Edits to a nanobody modelled against an excisionase

The target is an excisionase from Pseudomonadota, possibly a single domain of it: MHTTTETTAPNRAPLPPVKRLATIEQVPAMYPFTAAALRDLKFRAHDRTNSRGETIKGNGTGPAGVWIQIGRKVLVDLDAFEAWIDSHRGQ

The starting nanobody, numbered sequentially like the target, is: EVQLQASGGGFVQPGGSLRLSCAASGSISSLYGVGWFRQAPGKEREFVSAIYTALEDTSYYADSVKGRFTISRDNSKNTVYLQMNSLRAEDTATYYCAPIGYLRGEPYYYYWGQGTQVTVSS

This is the structural model for those sequences.
Amino acid sequence: MHTTTETTAPNRAPLPPVKRLATIEQVPAMYPFTAAALRDLKFRAHDRTNSRGETIKGNGTGPAGVWIQIGRKVLVDLDAFEAWIDSHRGQ
Amino acid sequence: EVQLQASGGGFVQPGGSLRLSCAASGSISSLYGVGWFRQAPGKEREFVSAIYTALEDTSYYADSVKGRFTISRDNSKNTVYLQMNSLRAEDTATYYCAPIGYLRGEPYYYYWGQGTQVTVSS
Repeated sequence: MHTTTETTAPNRAPLPPVKRLATIEQVPAMYPFTAAALRDLKFRAHDRTNSRGETIKGNGTGPAGVWIQIGRKVLVDLDAFEAWIDSHRGQ
Repeated sequence: EVQLQASGGGFVQPGGSLRLSCAASGSISSLYGVGWFRQAPGKEREFVSAIYTALEDTSYYADSVKGRFTISRDNSKNTVYLQMNSLRAEDTATYYCAPIGYLRGEPYYYYWGQGTQVTVSS
């Protein structure tokens, strides 16, 4: 098929290395999560203790290494995020 | 989603300079990355430069343009620029900008906008 690349010429050739980090605001363009959903995932990333001393289990994104906090900026490690998503595929 | 439109091409003599613009229909801060690509007649489209903006801006260049071209962005104008210096006849091409995505360690591009023609000739 001689026309396979003309109008759909997505470049599949390797580019120079990409950064595996994105901001929360950048993730919705690539994955089906809103920025609000991502902020909630970060808020619930780790186990917490309520006022009665009971453990509220986190969602696993913390231990998976999804979130990187640098000052006020929150970054997403895209490889860790994909691995975390993949761990839920059997649901 | 966000549309990108390249502009600013033209005719220039060898050794000259030109600045291309890639205007976004939405916020460029919401794009993981933006790339510049070019295609000369009879040749395959090739990578020119990319900018990624998480944390600090990180720029990459094809070897053929390193030291001559500079990619940058201006969030207030929702625009990515390609400053092209020391232009050569081999830089003659249609230039395109496109959003870059990340999937499983690899880049991908989904849309190609209209290109802008750059012609370097004496």

All structures and binding effects described here are inferred by computation, not observed in experiments.

Against the starting design, the first reference, L103->F in CDR3 is predicted to make little difference to binding. The leucine only grazes target Y31 and E82, and the phenylalanine only grazes target M1 and E82. Neither packs closely, which may be why the larger side chain adds nothing. The reference is unchanged.

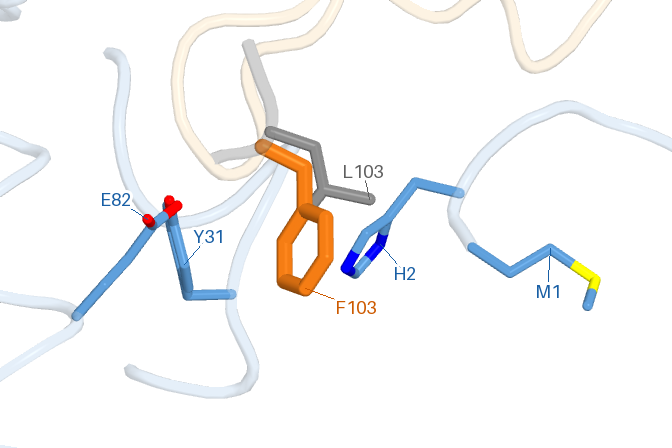
L103->F near target M1, H2, Y31 and E82, with the old side chain gray, the new one orange and target residues blue. Dashes in these pictures mark polar contacts in a single prediction; a bond that most other predictions lack is treated as absent in the text.

Introducing A54->V, Y102->F and G105->F is expected to lower binding sharply, and the complex cannot be modelled reliably. In the reference, CDR2 residue A54 rests on target A22, while G105 in CDR3 skims target V18 and D79. Binder Y102 packs against target V18, K19, R20, L78 and D79, and hydrogen-bonds to D79. Phenylalanine lacks the hydroxyl for such a bond, and the other edits add bulk, but their effects cannot be separated. None is kept.

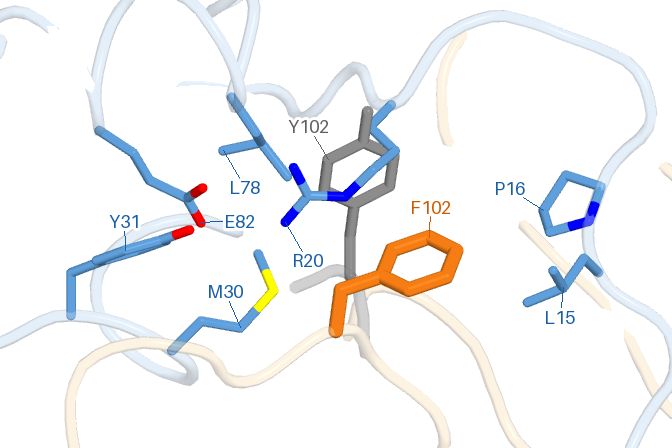
Y102->F with target L15, P16, R20, M30, Y31, L78 and E82.

Versus the reference, S30->K in CDR1 binds better in the model. Serine and lysine both lie loosely beside target E25, Q26 and A29, so direct contacts do not explain the gain. Longer-range attraction between the lysine and the acidic E25 is possible. This design becomes the reference.

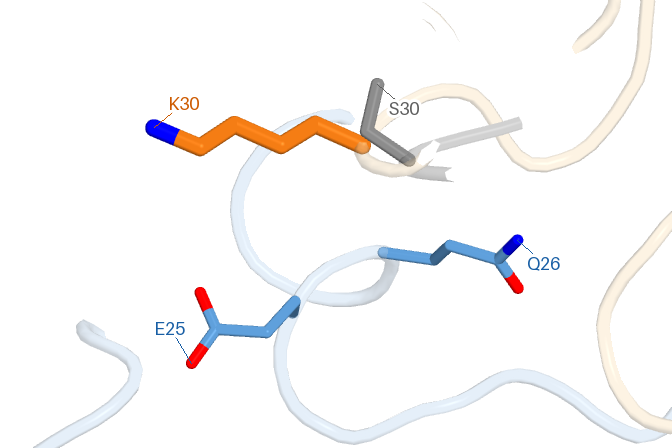
S30->K beside target E25 and Q26.

For K30->R, L31->F and G105->A together, predicted affinity falls far below the reference. Binder position 30 stays peripheral, position 31 keeps its backbone hydrogen bond to target Q26, and A105 brushes target L15 and R20. Elsewhere, binder R104 gains packing on target E82, but Y102 loses its hydrogen bond to target D79 and its packing on R20 and L78. That disturbance may account for the decline, though no single edit can be blamed. The edits are dropped.

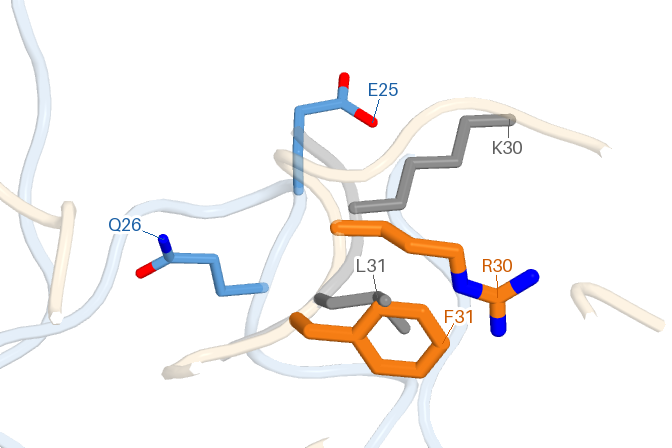
K30->R and L31->F with target E25 and Q26.

With Y102->K, R104->K and Y109->F, the binder is predicted to grip the target far less well, and its placement becomes uncertain. In the reference, Y102 packs on target L15, R20, L78 and D79, R104 forms a salt bridge with target D86, and Y109 just reaches target N11. Lysine offers neither tyrosine's flat ring nor arginine's broad hydrogen-bonding group, so either CDR3 change could matter. The reference stands.

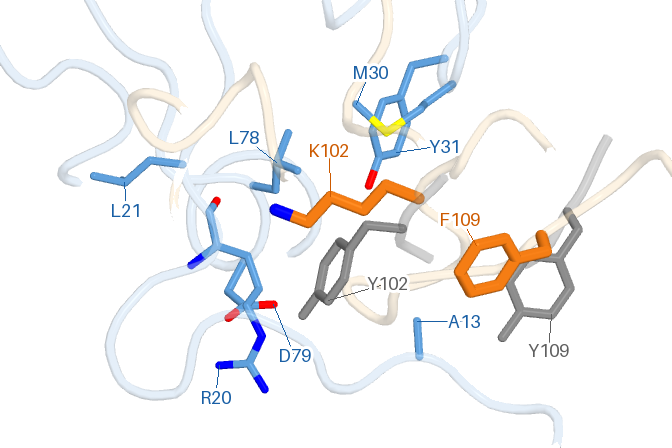
Y102->K and Y109->F, laid onto the earlier design's pose, with target A13, R20, L21, M30, Y31, L78 and D79.

On its own, R104->I amounts to a large predicted loss for binding, with no dependable pose. The arginine bridges to target D86 and makes a backbone hydrogen bond to target E82, both on a helix. Isoleucine cannot pair with an acid, and that loss apparently outweighs any relief from removing a positive charge near target R89. R104 is retained.

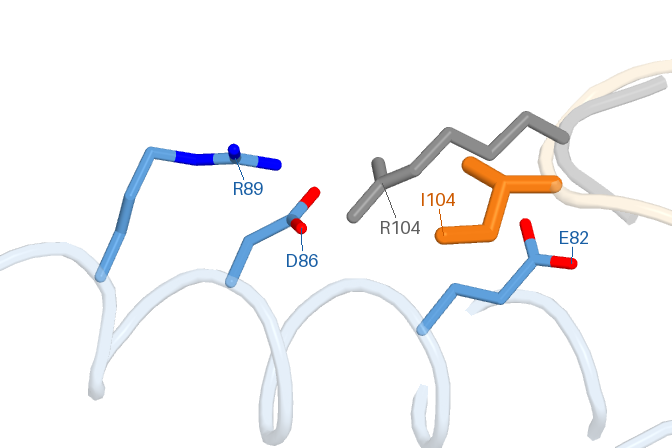
R104->I with target E82, D86 and R89.

Introducing Y32->I in CDR1 is expected to weaken binding greatly and gives no reliable complex. The tyrosine lies against target A22, M30 and L78, a hydrophobic patch. Isoleucine is also hydrophobic, but shorter and branched, and probably cannot cover the same surface. The edit is discarded.

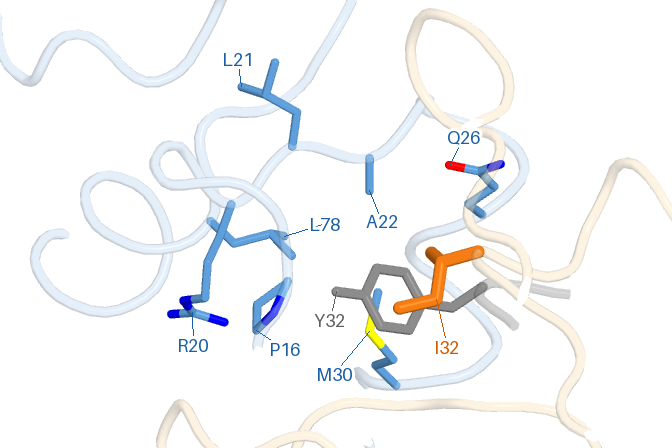
Y32->I with target P16, R20, L21, A22, Q26, M30 and L78.

Versus the reference, Y52->H in CDR2 is computed to bind far worse, without a well-defined position on the target. The tyrosine packs on target P16 and hydrogen-bonds to the backbone of P14. Aromatic rings stack well on proline, and the smaller, more polar histidine may lack the reach and surface for this loop. Y52 stays.

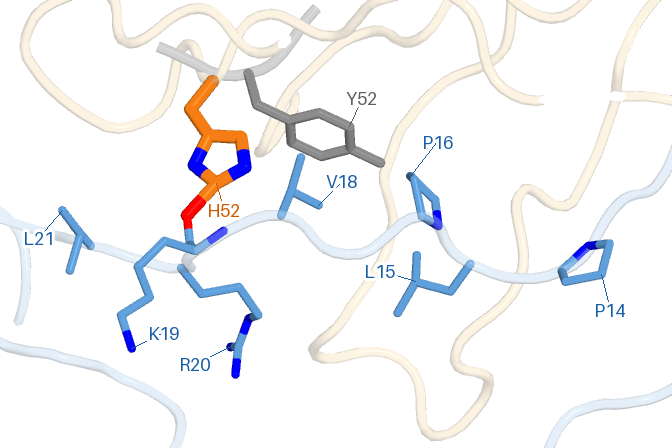
Y52->H with target P14, L15, P16, V18, K19, R20 and L21.

For Y32->V, P107->A and Y108->E, predicted affinity declines steeply, and no trustworthy pose emerges. Valine is smaller still than the isoleucine tried at binder position 32. Alanine removes a rigid proline that packs on target L15, and glutamate puts a charge where Y108 skirts target A29 and M30. Losing Y32 might suffice, but this design does not isolate it. None of the edits is carried forward.

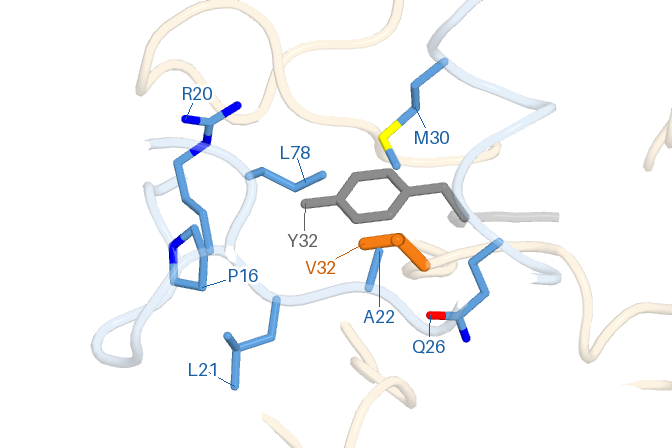
Y32->V with target P16, R20, L21, A22, Q26, M30 and L78.

With Y110->N in CDR3, the modelled binder grips the target better. The tyrosine packs on target A29 and hydrogen-bonds to its backbone, whereas the asparagine only grazes target T3. Meanwhile, binder Y52 gains packing on target P17, and binder Y109 on target P16. Giving up the A29 contact may let the nanobody settle better against the proline-rich loop. This design is the new reference.

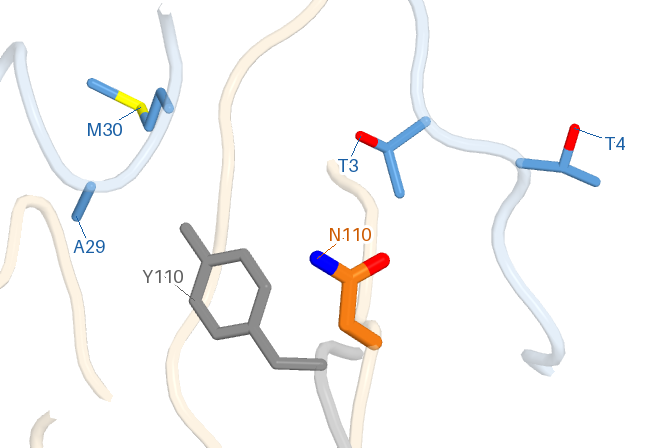
Y110->N with target T3, T4, A29 and M30.

The edit K30->P comes out as a large loss for predicted binding. Proline packs on target E25, which the lysine only approaches, but CDR2 residues A54 and E56 lose their backbone hydrogen bonds to target K19. Proline removes the charge and restricts the backbone, and either could shift how the loops sit. K30 is kept.

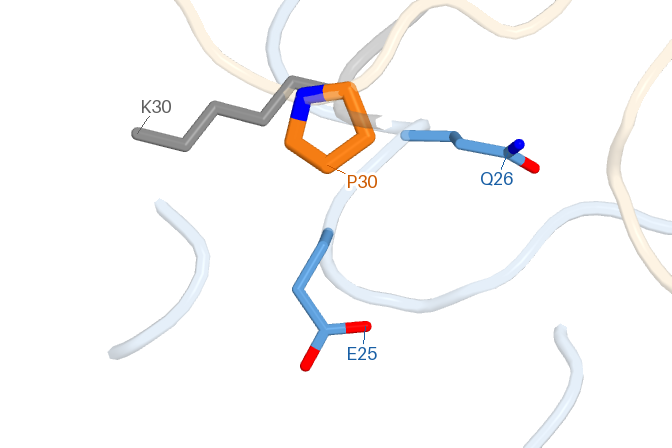
K30->P beside target E25 and Q26.

Introducing E106->R in CDR3 is predicted to lower binding. The glutamate lightly touches target V18, while the arginine finds no lasting partner. Binder Y52 loses its packing on target P17, and A54 and E56 lose their backbone bonds to target K19. The cost therefore appears indirect, and the reference is unchanged.

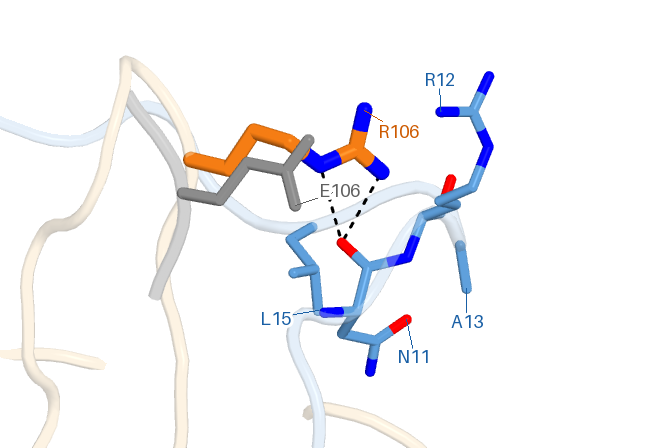
E106->R with target N11, R12, A13 and L15.

Versus the reference, the combination K30->D, Y32->F and A54->Y binds far worse in the model and cannot be placed with confidence. Aspartate brings a like charge near target E25. Phenylalanine lacks the hydroxyl with which binder Y32 can bond to the backbone of target K19, and tyrosine may crowd the spot where A54 meets target A22. Any of these could contribute, and all are dropped.

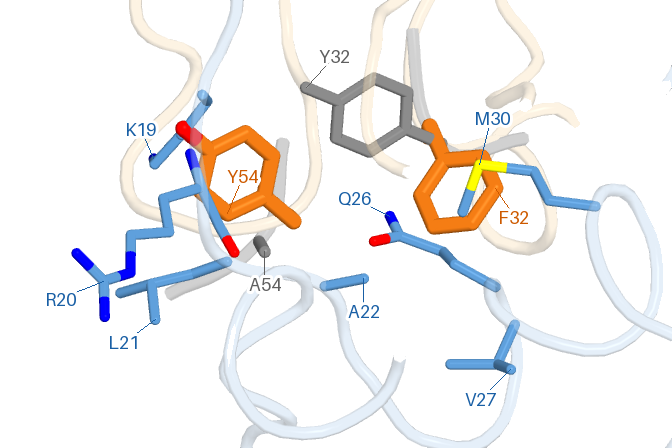
Y32->F and A54->Y, laid onto the earlier design's pose, with target K19, R20, L21, A22, Q26, V27 and M30.

For L31->I in CDR1, predicted affinity declines from the reference. The pose shifts, and the backbone hydrogen bond from binder position 31 to target Q26 gives way to a glancing contact. Binder A54 and E56 lose their bonds to target K19, and Y109 leaves target P16. Branching close to the backbone may alter the loop in this sequence context. The edit is not adopted here.

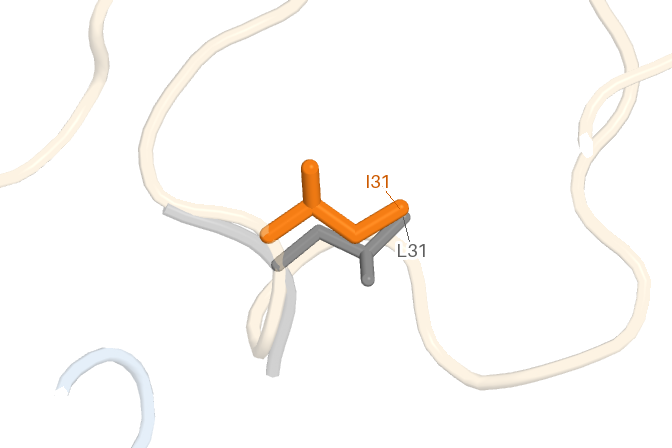
L31->I, with no target residue close enough to be drawn.

With A54->G, the binder is expected to hold the target much more weakly. The alanine packs on target A22 and bonds through its backbone to target K19, whereas the glycine backbone bonds to target K73. Binder Y32 gains packing on target V18, but L55 loses target L75, P107 loses target P16, and Y102 loses its backbone bond to target Y31. The methyl group probably helps seat CDR2, and glycine's flexibility may add to the cost. A54 is retained.

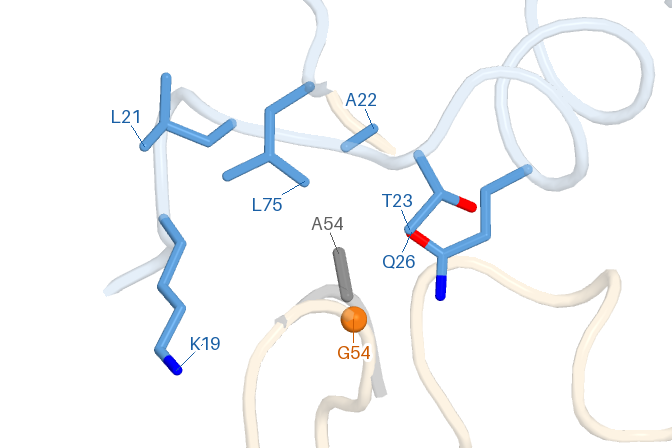
A54->G with target K19, L21, A22, T23, Q26 and L75.

Taken together, L31->I, E106->R and Y109->F are a predicted gain for binding. I31 keeps the backbone bond to target Q26, R106 stays marginal beside target V18, and F109 packs on target P16 as the tyrosine does. Binder framework residue F37 now also packs on P16. The first two edits each fare worse alone, so their effect evidently depends on context. Y109->F may favor a more hydrophobic setting for P16, but it is never tested alone. All three edits enter the reference.

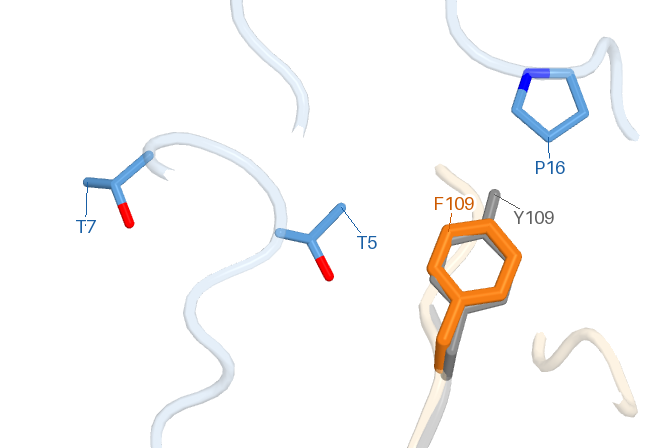
Y109->F with target T5, T7 and P16.

Introducing P107->Y in CDR3 is predicted to reduce binding substantially. The proline packs on target L15, P16 and V18. The tyrosine keeps V18 and hydrogen-bonds to the backbone of target P17 and K19, but the pose shifts. Although binder Y60 gains packing on target P16, F37 loses it, Y32 loses its packing on target K19, and I31 loses its bond to target Q26. The larger ring seems to make its bonds at the expense of the wider fit, and P107 stays.

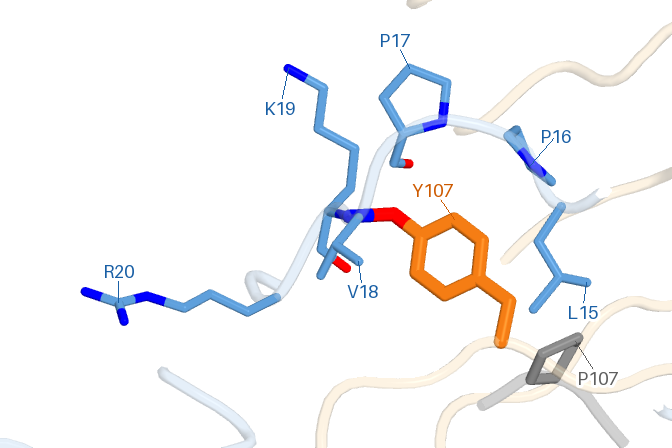
P107->Y with target L15, P16, P17, V18, K19 and R20.

The best design carries S30->K, L31->I, E106->R, Y109->F and Y110->N. It has a confidently modelled interface and is predicted to bind far better than the start.

Its sequence is: EVQLQASGGGFVQPGGSLRLSCAASGSISKIYGVGWFRQAPGKEREFVSAIYTALEDTSYYADSVKGRFTISRDNSKNTVYLQMNSLRAEDTATYYCAPIGYLRGRPYFNYWGQGTQVTVSS

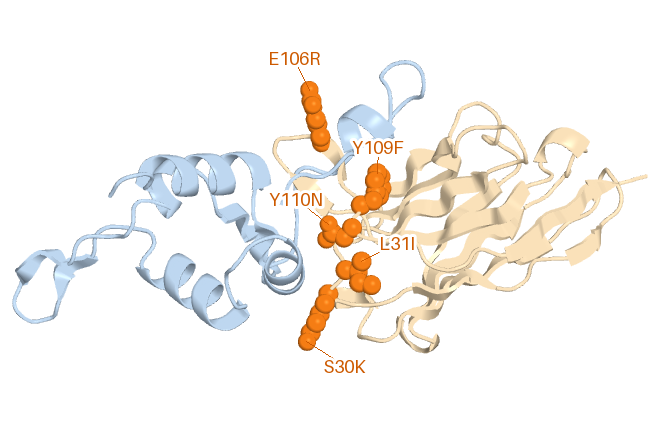
The final complex, with the target pale blue, the binder pale orange and side chains that differ from the start as orange spheres.

The predictions favor a binder that covers the target's L15 to K19 loop with rings, supplied here by F37, F47, Y52, Y60, P107 and F109. Target K19 takes hydrogen bonds from binder Y32, Y52's CDR2 neighbors A54 and E56, and T58, while target Q26 bonds to binder I31 and T53. The models prefer tyrosine at binder position 32, against target M30 and L78, and at 52, along the loop. Y102, bonded to target D79, also looks central, although it is only replaced alongside other edits. Position 104 favors arginine for target D86, position 54 a small alanine against target A22, and position 107 a compact proline. At the margins, lysine at 30 and asparagine at 110 are favored. The predictions argue against shrinking Y32 or Y52, removing the charge at 104, placing proline at 30 or glycine at 54, and adding bulk at 107, even when an edit brings a new local contact.